# Nanobody interactions with an Imm33 domain protein

The target was an immunity protein Imm33 domain-containing protein from Oceanospirillales.

Target sequence: MMNSGVEQAQGHLCLASSLILNERPLPIRFFYKEDPQHANDTGFRFYSGQETDEFLMEENAACVAPLDCMERLDPSIRELVQRSEVGSVWERLPDSNDWVPVYDYQIPD

Starting nanobody (VHH), numbered sequentially along the chain: QLQLVESGGGLVQAGGSMRLSCAASRNASAGWPGWHRQAPGKQRELVAKILFSRSAYADSVKGRFTISRDNTKNTVYLQMNSLKVEDTAVYYCAATDWDENELYWGQGTQVTVSS

Predicted structure:
Amino acid sequence: MMNSGVEQAQGHLCLASSLILNERPLPIRFFYKEDPQHANDTGFRFYSGQETDEFLMEENAACVAPLDCMERLDPSIRELVQRSEVGSVWERLPDSNDWVPVYDYQIPD
Amino acid sequence: QLQLVESGGGLVQAGGSMRLSCAASRNASAGWPGWHRQAPGKQRELVAKILFSRSAYADSVKGRFTISRDNTKNTVYLQMNSLKVEDTAVYYCAATDWDENELYWGQGTQVTVSS
């Protein structure tokens, strides 16, 4: 009867490119929500938009991070995170602070 | 602790195909799995990785190797086609544990490609 008020599927972690979380971080310019793959996984994936295939092969290309950490780093995503559903995709254009939905991006798998 | 077990290695003729499997021991939830290899006298190198639901490959294996996963079985596969003698190596599965955010390694499986 230990119901912590969390259904175990209420995640708090996300995956983020290390380009967003390194010592000289790039801004978040692309993110999406996919089906969570773990009880702690929110399903959110965050990118700088500059990740090449070569970068993804690097050992430290990605980090598991708390979602609220990403929201503190970039408060502009906070409202979007709250209203995102699985399949939501957002991008920020190179010369703009405005987030726009992306309708034709196919989230892999 | 997350444990990874590789299987599927062995002897194969050049030009042939082989499929490696990497099974996680429990309800382990590998955050992003990958396959590495170490040829005799060389450093271990990353061969293929699934990250952000994308598959990435070393240049030497692009078009010949395919990494995939079956989340219902906590299993990752490496399909190796058009094998070359230089693909001979011990192949290791690696994955990061979501809960501990730590990298775990399997014991390795030998792949030998004969000419």

All structures and effects on binding described here came from computation rather than measurement.

## CDR3 and the neighbouring loops

The predicted verdict on S29H/S53Y/W98Y in the binder was weaker binding than the starting design, which remained the baseline. Binder W98 had lain against target L13, C14, L15, H38, D41 and V64, while S53 had hydrogen-bonded to target E34. The mutant could not be placed reliably. A smaller ring at 98 may have covered that patch less well, but any of the substitutions could have contributed.

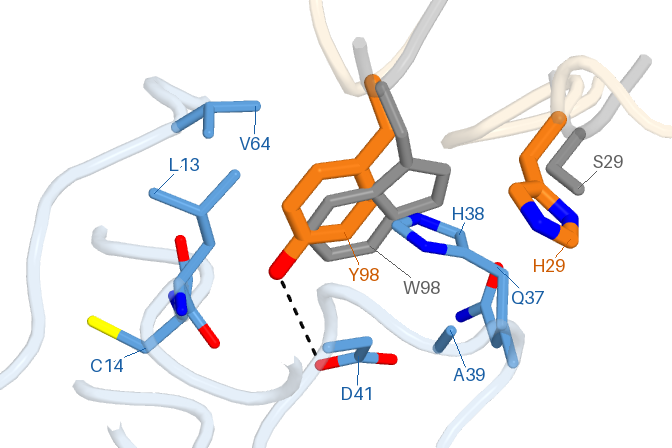
Binder substitutions W98Y and S29H, with old side chains in gray, new ones in orange, and target residues including L13, H38, D41 and V64 in blue. These views use one predicted model apiece and draw its polar contacts as dashes; some don't hold up in repeat predictions, and the text doesn't count them.

Evaluation of S29G/P33S/S55P/N101P predicted that it hurt binding. Binder N101 had rested against target V64, whereas the other replaced residues had made little or no contact. No dependable pose emerged, although moving prolines among the loops could plausibly have altered their shapes.

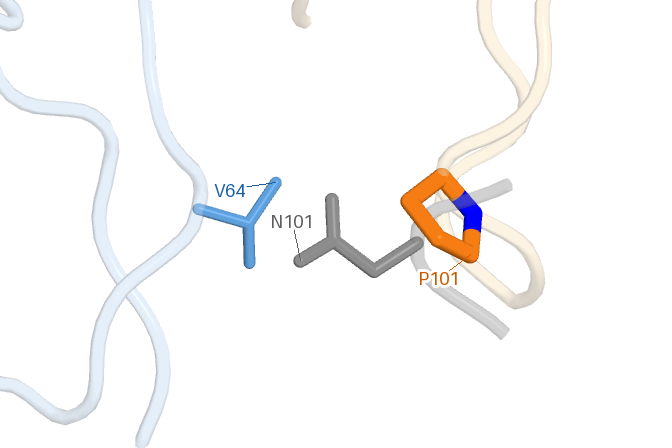
Binder substitution N101P beside target V64.

For S29D/Y57F/D99N/L103Y, the computed binding outlook was negative. Binder D99 had hydrogen-bonded to target N40, and the other replaced residues had only grazed the target. With the mutant's placement uncertain, the contacts could not explain the loss.

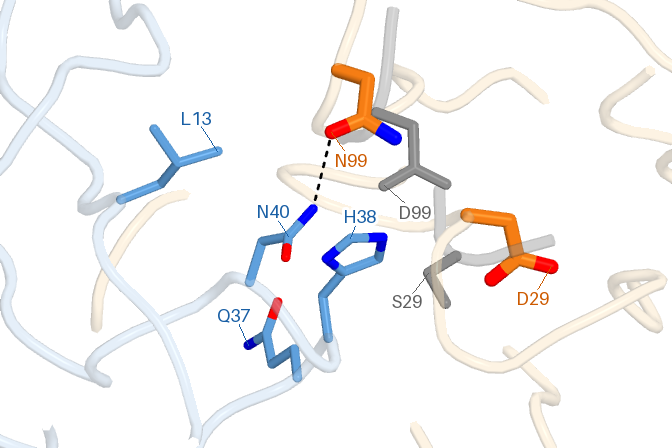
Binder substitutions D99N and S29D with target L13, Q37, H38 and N40.

## CDR2 and the target helix

A56L gave a binder predicted to be far tighter than the baseline, and it became the new baseline. The alanine had reached only target M57, whereas the leucine lay against target D53, L56 and M57, all helical residues. Binder K49 also gained contact with target M57. The longer, branched side chain probably buried nonpolar surface that a methyl group had left open.

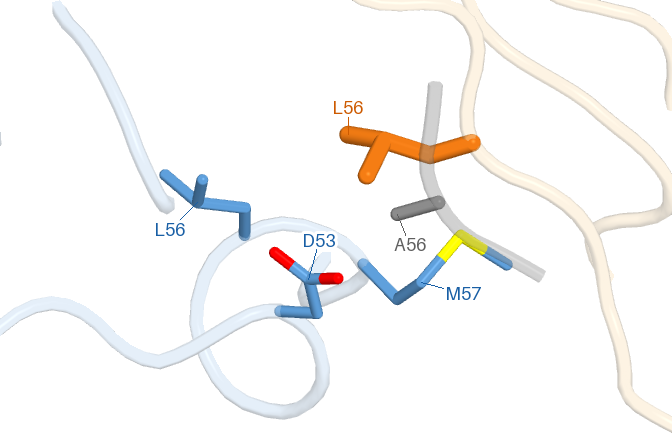
Binder substitution A56L with target D53, L56 and M57.

Following R54I, predicted binding was reduced. Binder R54 had formed a salt bridge with target D53 and leaned on target P108, but isoleucine only skimmed target Y47 and P108. In this background, apparently nothing made up for the lost charge pair and packing.

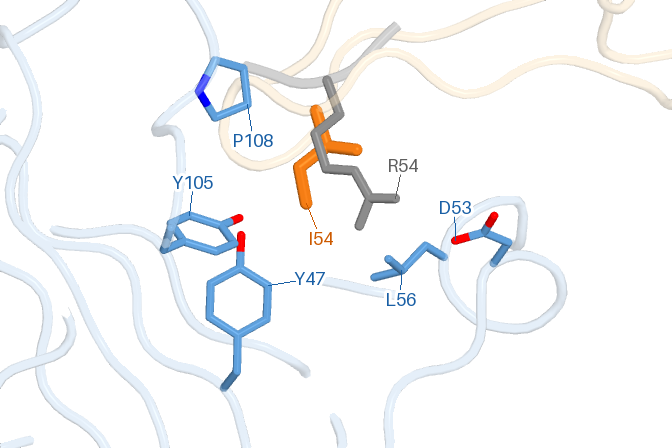
Binder substitution R54I with target Y47, D53, L56, Y105 and P108.

## Around target A62 and V64

The binder bearing N101Q was predicted to engage the target about as tightly as the baseline, and N101 was kept. Both amides hydrogen-bonded to the backbone of target V64 and rested against that residue, which may explain the tolerance. Binder W32 lost contact with target C63, and binder W98 with target L13, at no evident net cost.

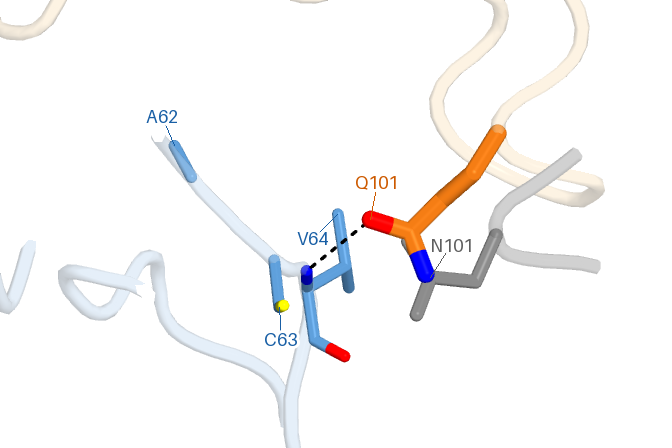
Binder substitution N101Q with target A62, C63 and V64.

The computed verdict on A28V/S29N/W32Y was that binding worsened. Binder W32 had covered target L15, A62, C63 and V64. Tyrosine still met target L15 and hydrogen-bonded to the backbone of target A62, but gave up the rest. Binder N29 gained contact with target Q37, while V28 made no lasting contact. Reduced nonpolar coverage at 32 was a plausible cause, though it was not isolated.

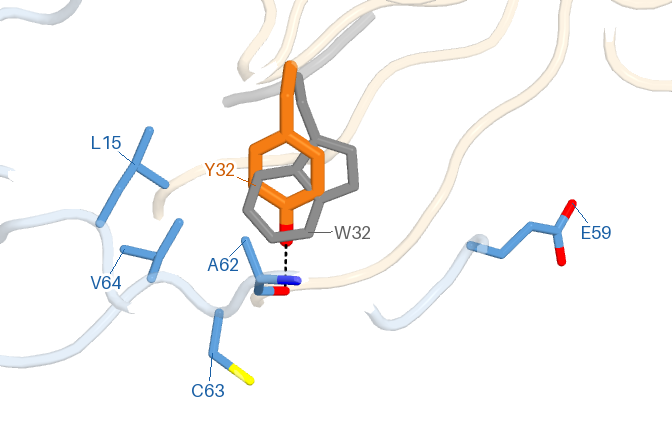
Binder substitution W32Y with target L15, E59, A62, C63 and V64.

## CDR2 and the aromatic contacts

When L51I/S53D/Y57F/D97E was evaluated, it was predicted to help binding, and all four substitutions entered the baseline. The contacts changed most at binder position 53, where serine had hydrogen-bonded to target E34 and Q37. Aspartate instead bonded to target Y47 and Y105 and nestled against target Y32, Y105 and P108. Its backbone also took over a hydrogen bond to target Y32 from binder F52.

Tyrosine hydroxyls are good partners for a carboxylate, so this network may have helped. Binder I51, F57 and E97 made much the same contacts as their predecessors, but could still have shared in the gain.

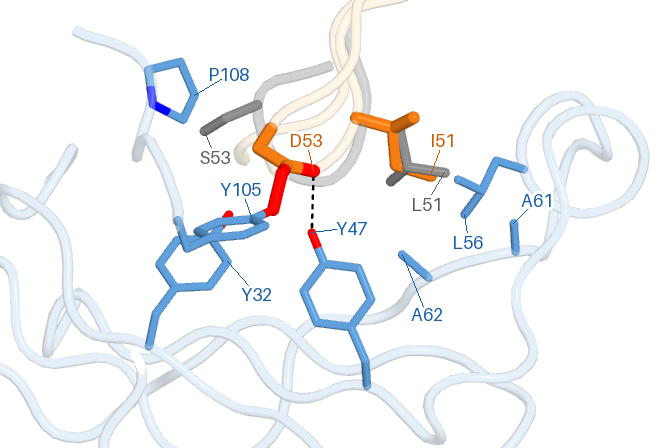
Binder substitutions S53D and L51I near target Y32, Y47, L56, A62 and Y105, with the old binder laid onto the new pose.

The predicted outlook for A28V/A30P/F52Y/N101D was strongly negative. Binder Y52 kept the phenylalanine's contacts with target L15, A16, S17, R45, Y47, L56 and A62, and added hydrogen bonds to the target backbone at A16, S17 and F46. Binder P30 gained packing too. However, binder D101 let go of target C63 and V64, and binder W32 lost target L15. Those losses, or the cost of burying a hydroxyl, may have outweighed the new bonds.

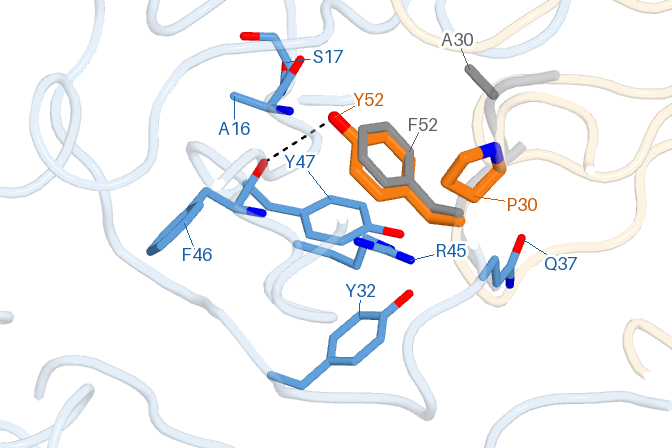
Binder substitutions F52Y and A30P with target A16, S17, Q37, R45 and F46.

A28Y/W98Q/N101T yielded a binder expected to be far looser than the baseline. It removed both the indole that had spread over target L13, L15 and their neighbours and the amide that had bonded to target V64. Either loss could have mattered, but the modelled pose was too uncertain to tell.

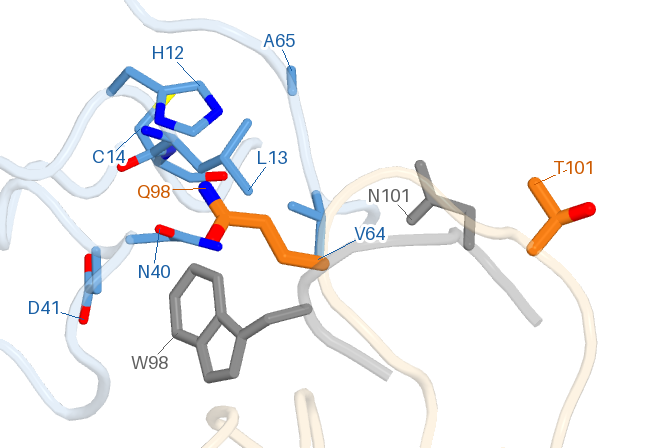
Binder substitutions W98Q and N101T, laid onto the earlier design's pose, near target L13, D41 and V64.

Following the reversion F57Y, computed binding was essentially unaltered, and F57 stayed. Either ring only brushed target M57, suggesting that the hydroxyl mattered little and that Y57F had contributed little to the earlier gain.

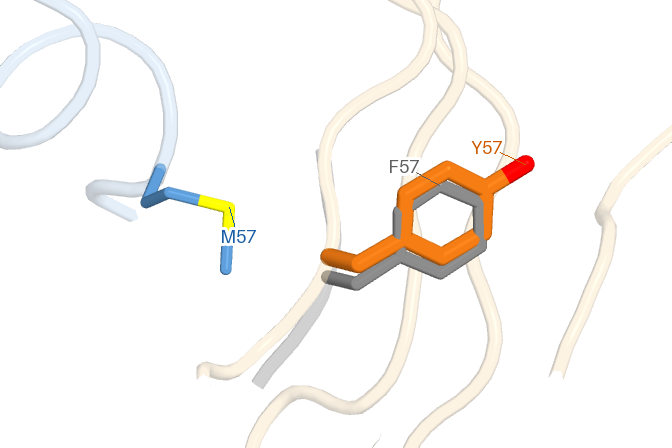
Binder substitution F57Y beside target M57.

The binder bearing G31A/D53N/F57N/W98P was predicted to hold the target far less tightly than the baseline. Of the tryptophan's broad patch, proline retained only target H38. Binder N53 lost the hydrogen bonds to the target tyrosines and kept only target P108. A closer fit of binder A31 against target L15 apparently could not compensate.

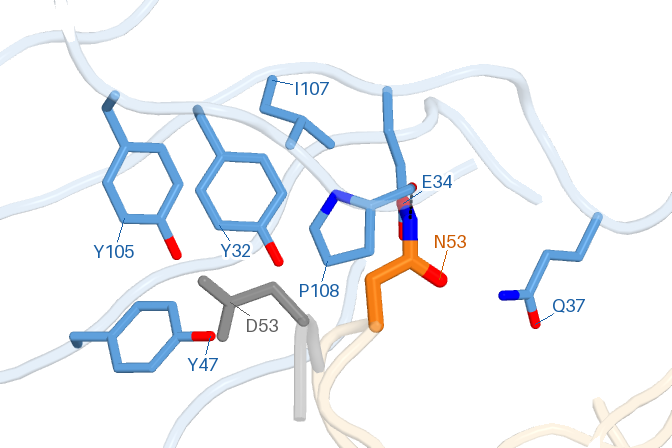
Binder substitution D53N with target Y32, Y47, Y105 and P108.

The verdict on F52L/L56F/W98V/L103H was much worse predicted binding. Smaller aliphatic groups replaced the binder's widely contacting F52 and W98, while the leucines facing the target helix and target E59 also changed. Lost aromatic surface was a reasonable explanation, though no trustworthy pose was available to support it.

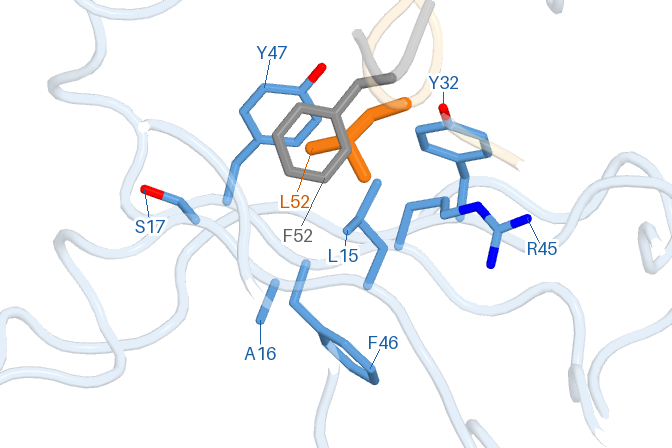
Binder substitution F52L with target L15, A16, S17, R45 and Y47.

## The CDR1 and CDR2 surface

I51V was evaluated next and was predicted to hurt binding. Binder I51 had spanned target L56 and A62, whereas valine reached only target L56. Being one carbon shorter, it probably filled this nonpolar space less completely.

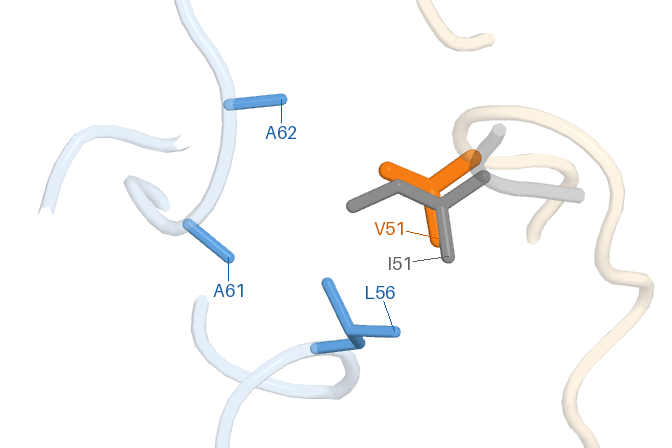
Binder substitution I51V with target L56, A61 and A62.

For W32Q/D53N/E97R/N101D, the modelled outlook was negative. This time binder N53 kept hydrogen bonds to target Y32, Y47 and Y105, so that network did not seem to require a charge. Binder Q32 held only target A62, D101 lost the bond to the backbone of target V64, and R97 made no stable contact. A poorer fit along that target strand may have outweighed new contacts of binder I51 with target A61 and binder W98 with target C14.

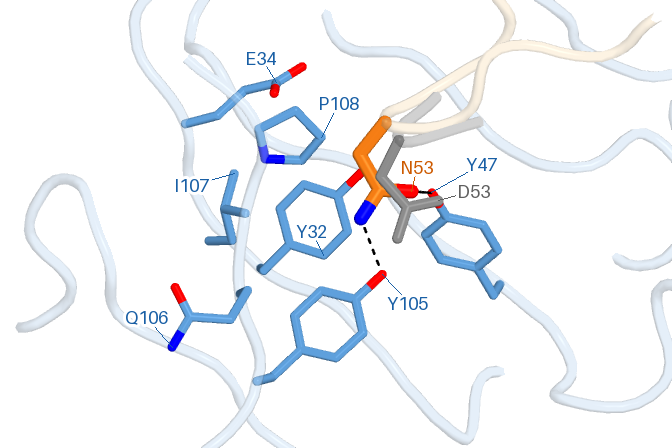
Binder substitution D53N with target Y32, E34, Y47, Y105 and P108.

A30Y left the binder on par with the baseline in predicted binding and was not adopted. Alanine had grazed target Q37 and V64, and the much larger tyrosine only grazed target Q37, apparently finding no surface to bury. Binder N27 lost a backbone hydrogen bond to target H38 without obvious penalty.

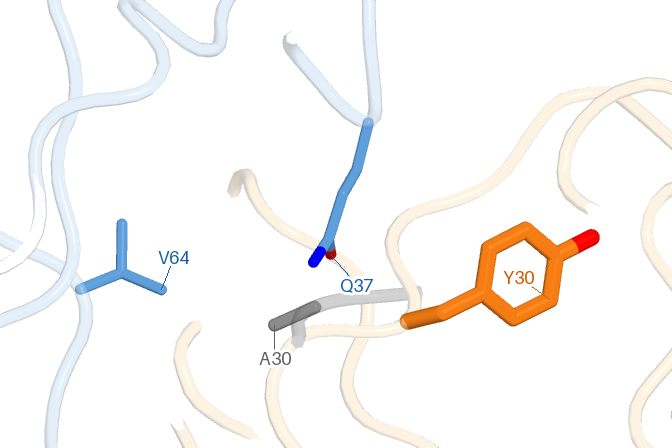
Binder substitution A30Y with target Q37 and V64.

Following G31N/K49Y/F52E/W98H, predicted binding fell sharply, and the mutant had no reliable placement. Binder K49 had hydrogen-bonded to the backbone of target L56 and E58. Removing that amine, putting a charge in the largely nonpolar site of binder F52, and shrinking binder W98 were all possible causes.

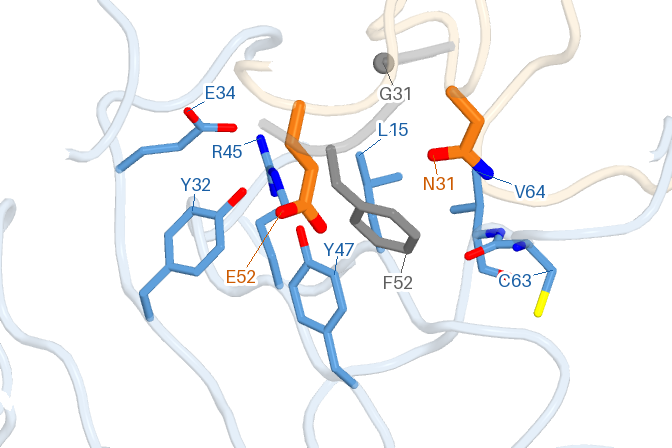
Binder substitutions F52E and G31N, laid onto the earlier design's pose, near target L15, R45, Y47 and V64.

The binder bearing G31I/D53G/R54I was predicted to engage the target more tightly than the baseline, and replaced it. The contacts did not explain this. Binder G53 gave up the bonds to the target tyrosines, I54 lost the salt bridge to target D53, and I31 only brushed target L15 and V64. Binder I51 also lost target A62, and binder F52 lost target R45. Because R54I alone had been unfavorable in an earlier baseline, its cost was presumably either offset here or dependent on its neighbours.

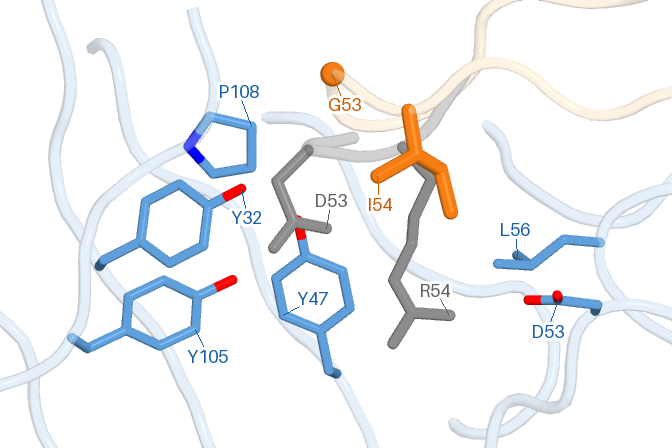
Binder substitutions D53G and R54I with target Y32, Y47, D53, L56, Y105 and P108.

The computed verdict on I51M/F52W/W98S/N101M was that binding worsened greatly. The mutant enlarged the ring facing target L15, A16 and S17, removed the indole at 98, and lost the amide that had bonded to target V64. Crowding or lost coverage could have been responsible, but its pose was too doubtful to interpret.

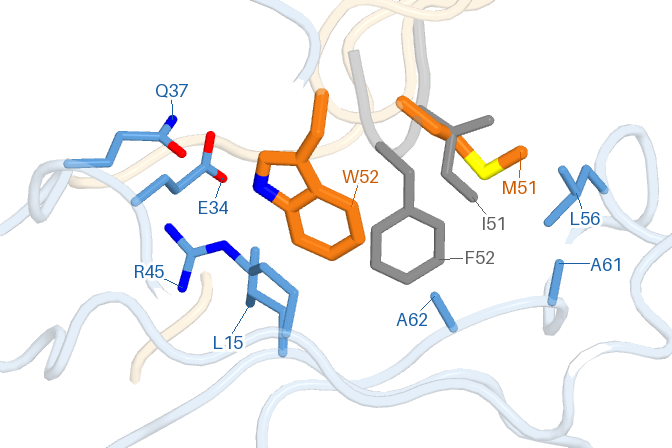
Binder substitutions F52W and I51M, laid onto the earlier design's pose, near target L15, R45, L56 and A62.

## The whole interface

The best design combined G31I/L51I/S53G/R54I/A56L/Y57F/D97E relative to the start. It was predicted to bind far better than the starting nanobody, with a confidently modelled interface.

Final sequence: QLQLVESGGGLVQAGGSMRLSCAASRNASAIWPGWHRQAPGKQRELVAKIIFGISLFADSVKGRFTISRDNTKNTVYLQMNSLKVEDTAVYYCAATEWDENELYWGQGTQVTVSS

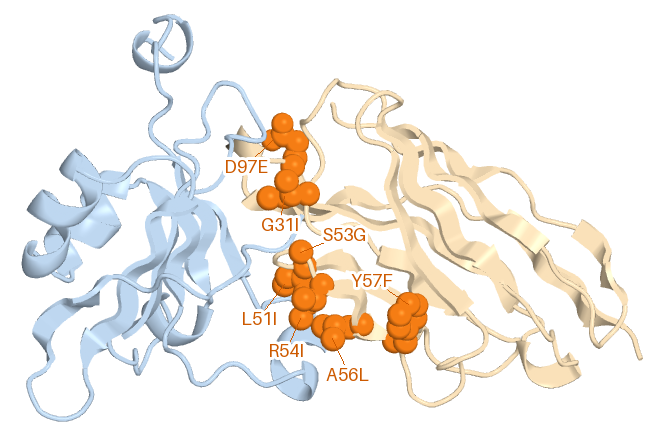
The final complex, with the target in pale blue, the binder in pale orange, and side chains that differ from the start as orange spheres.

The predictions favored nonpolar coverage of the target helix. Leucine at binder position 56, lying against target D53, L56 and M57, gave the only gain traced to a single substitution. Nearby, binder L46 met target M57, and isoleucine at binder position 51 did better than the shorter valine.

They also favored keeping the binder's aromatic W32, F52 and W98 gathered around target L15. Every mutant that altered one of them fared worse, although each carried other substitutions too. Polar contacts completed the interface: binder K49 bonded to the backbone of target L56 and E58, binder D99 to target N40, and binder N101 to the backbone of target V64, where glutamine served about equally well.

Binder positions 30 and 57 tolerated the single changes tried, while the preferences at 53 and 54 appeared to depend on context. The predictions argued against shrinking the central aromatics, giving up the amide at 101, or assuming that extra hydrogen bonds would make a better design.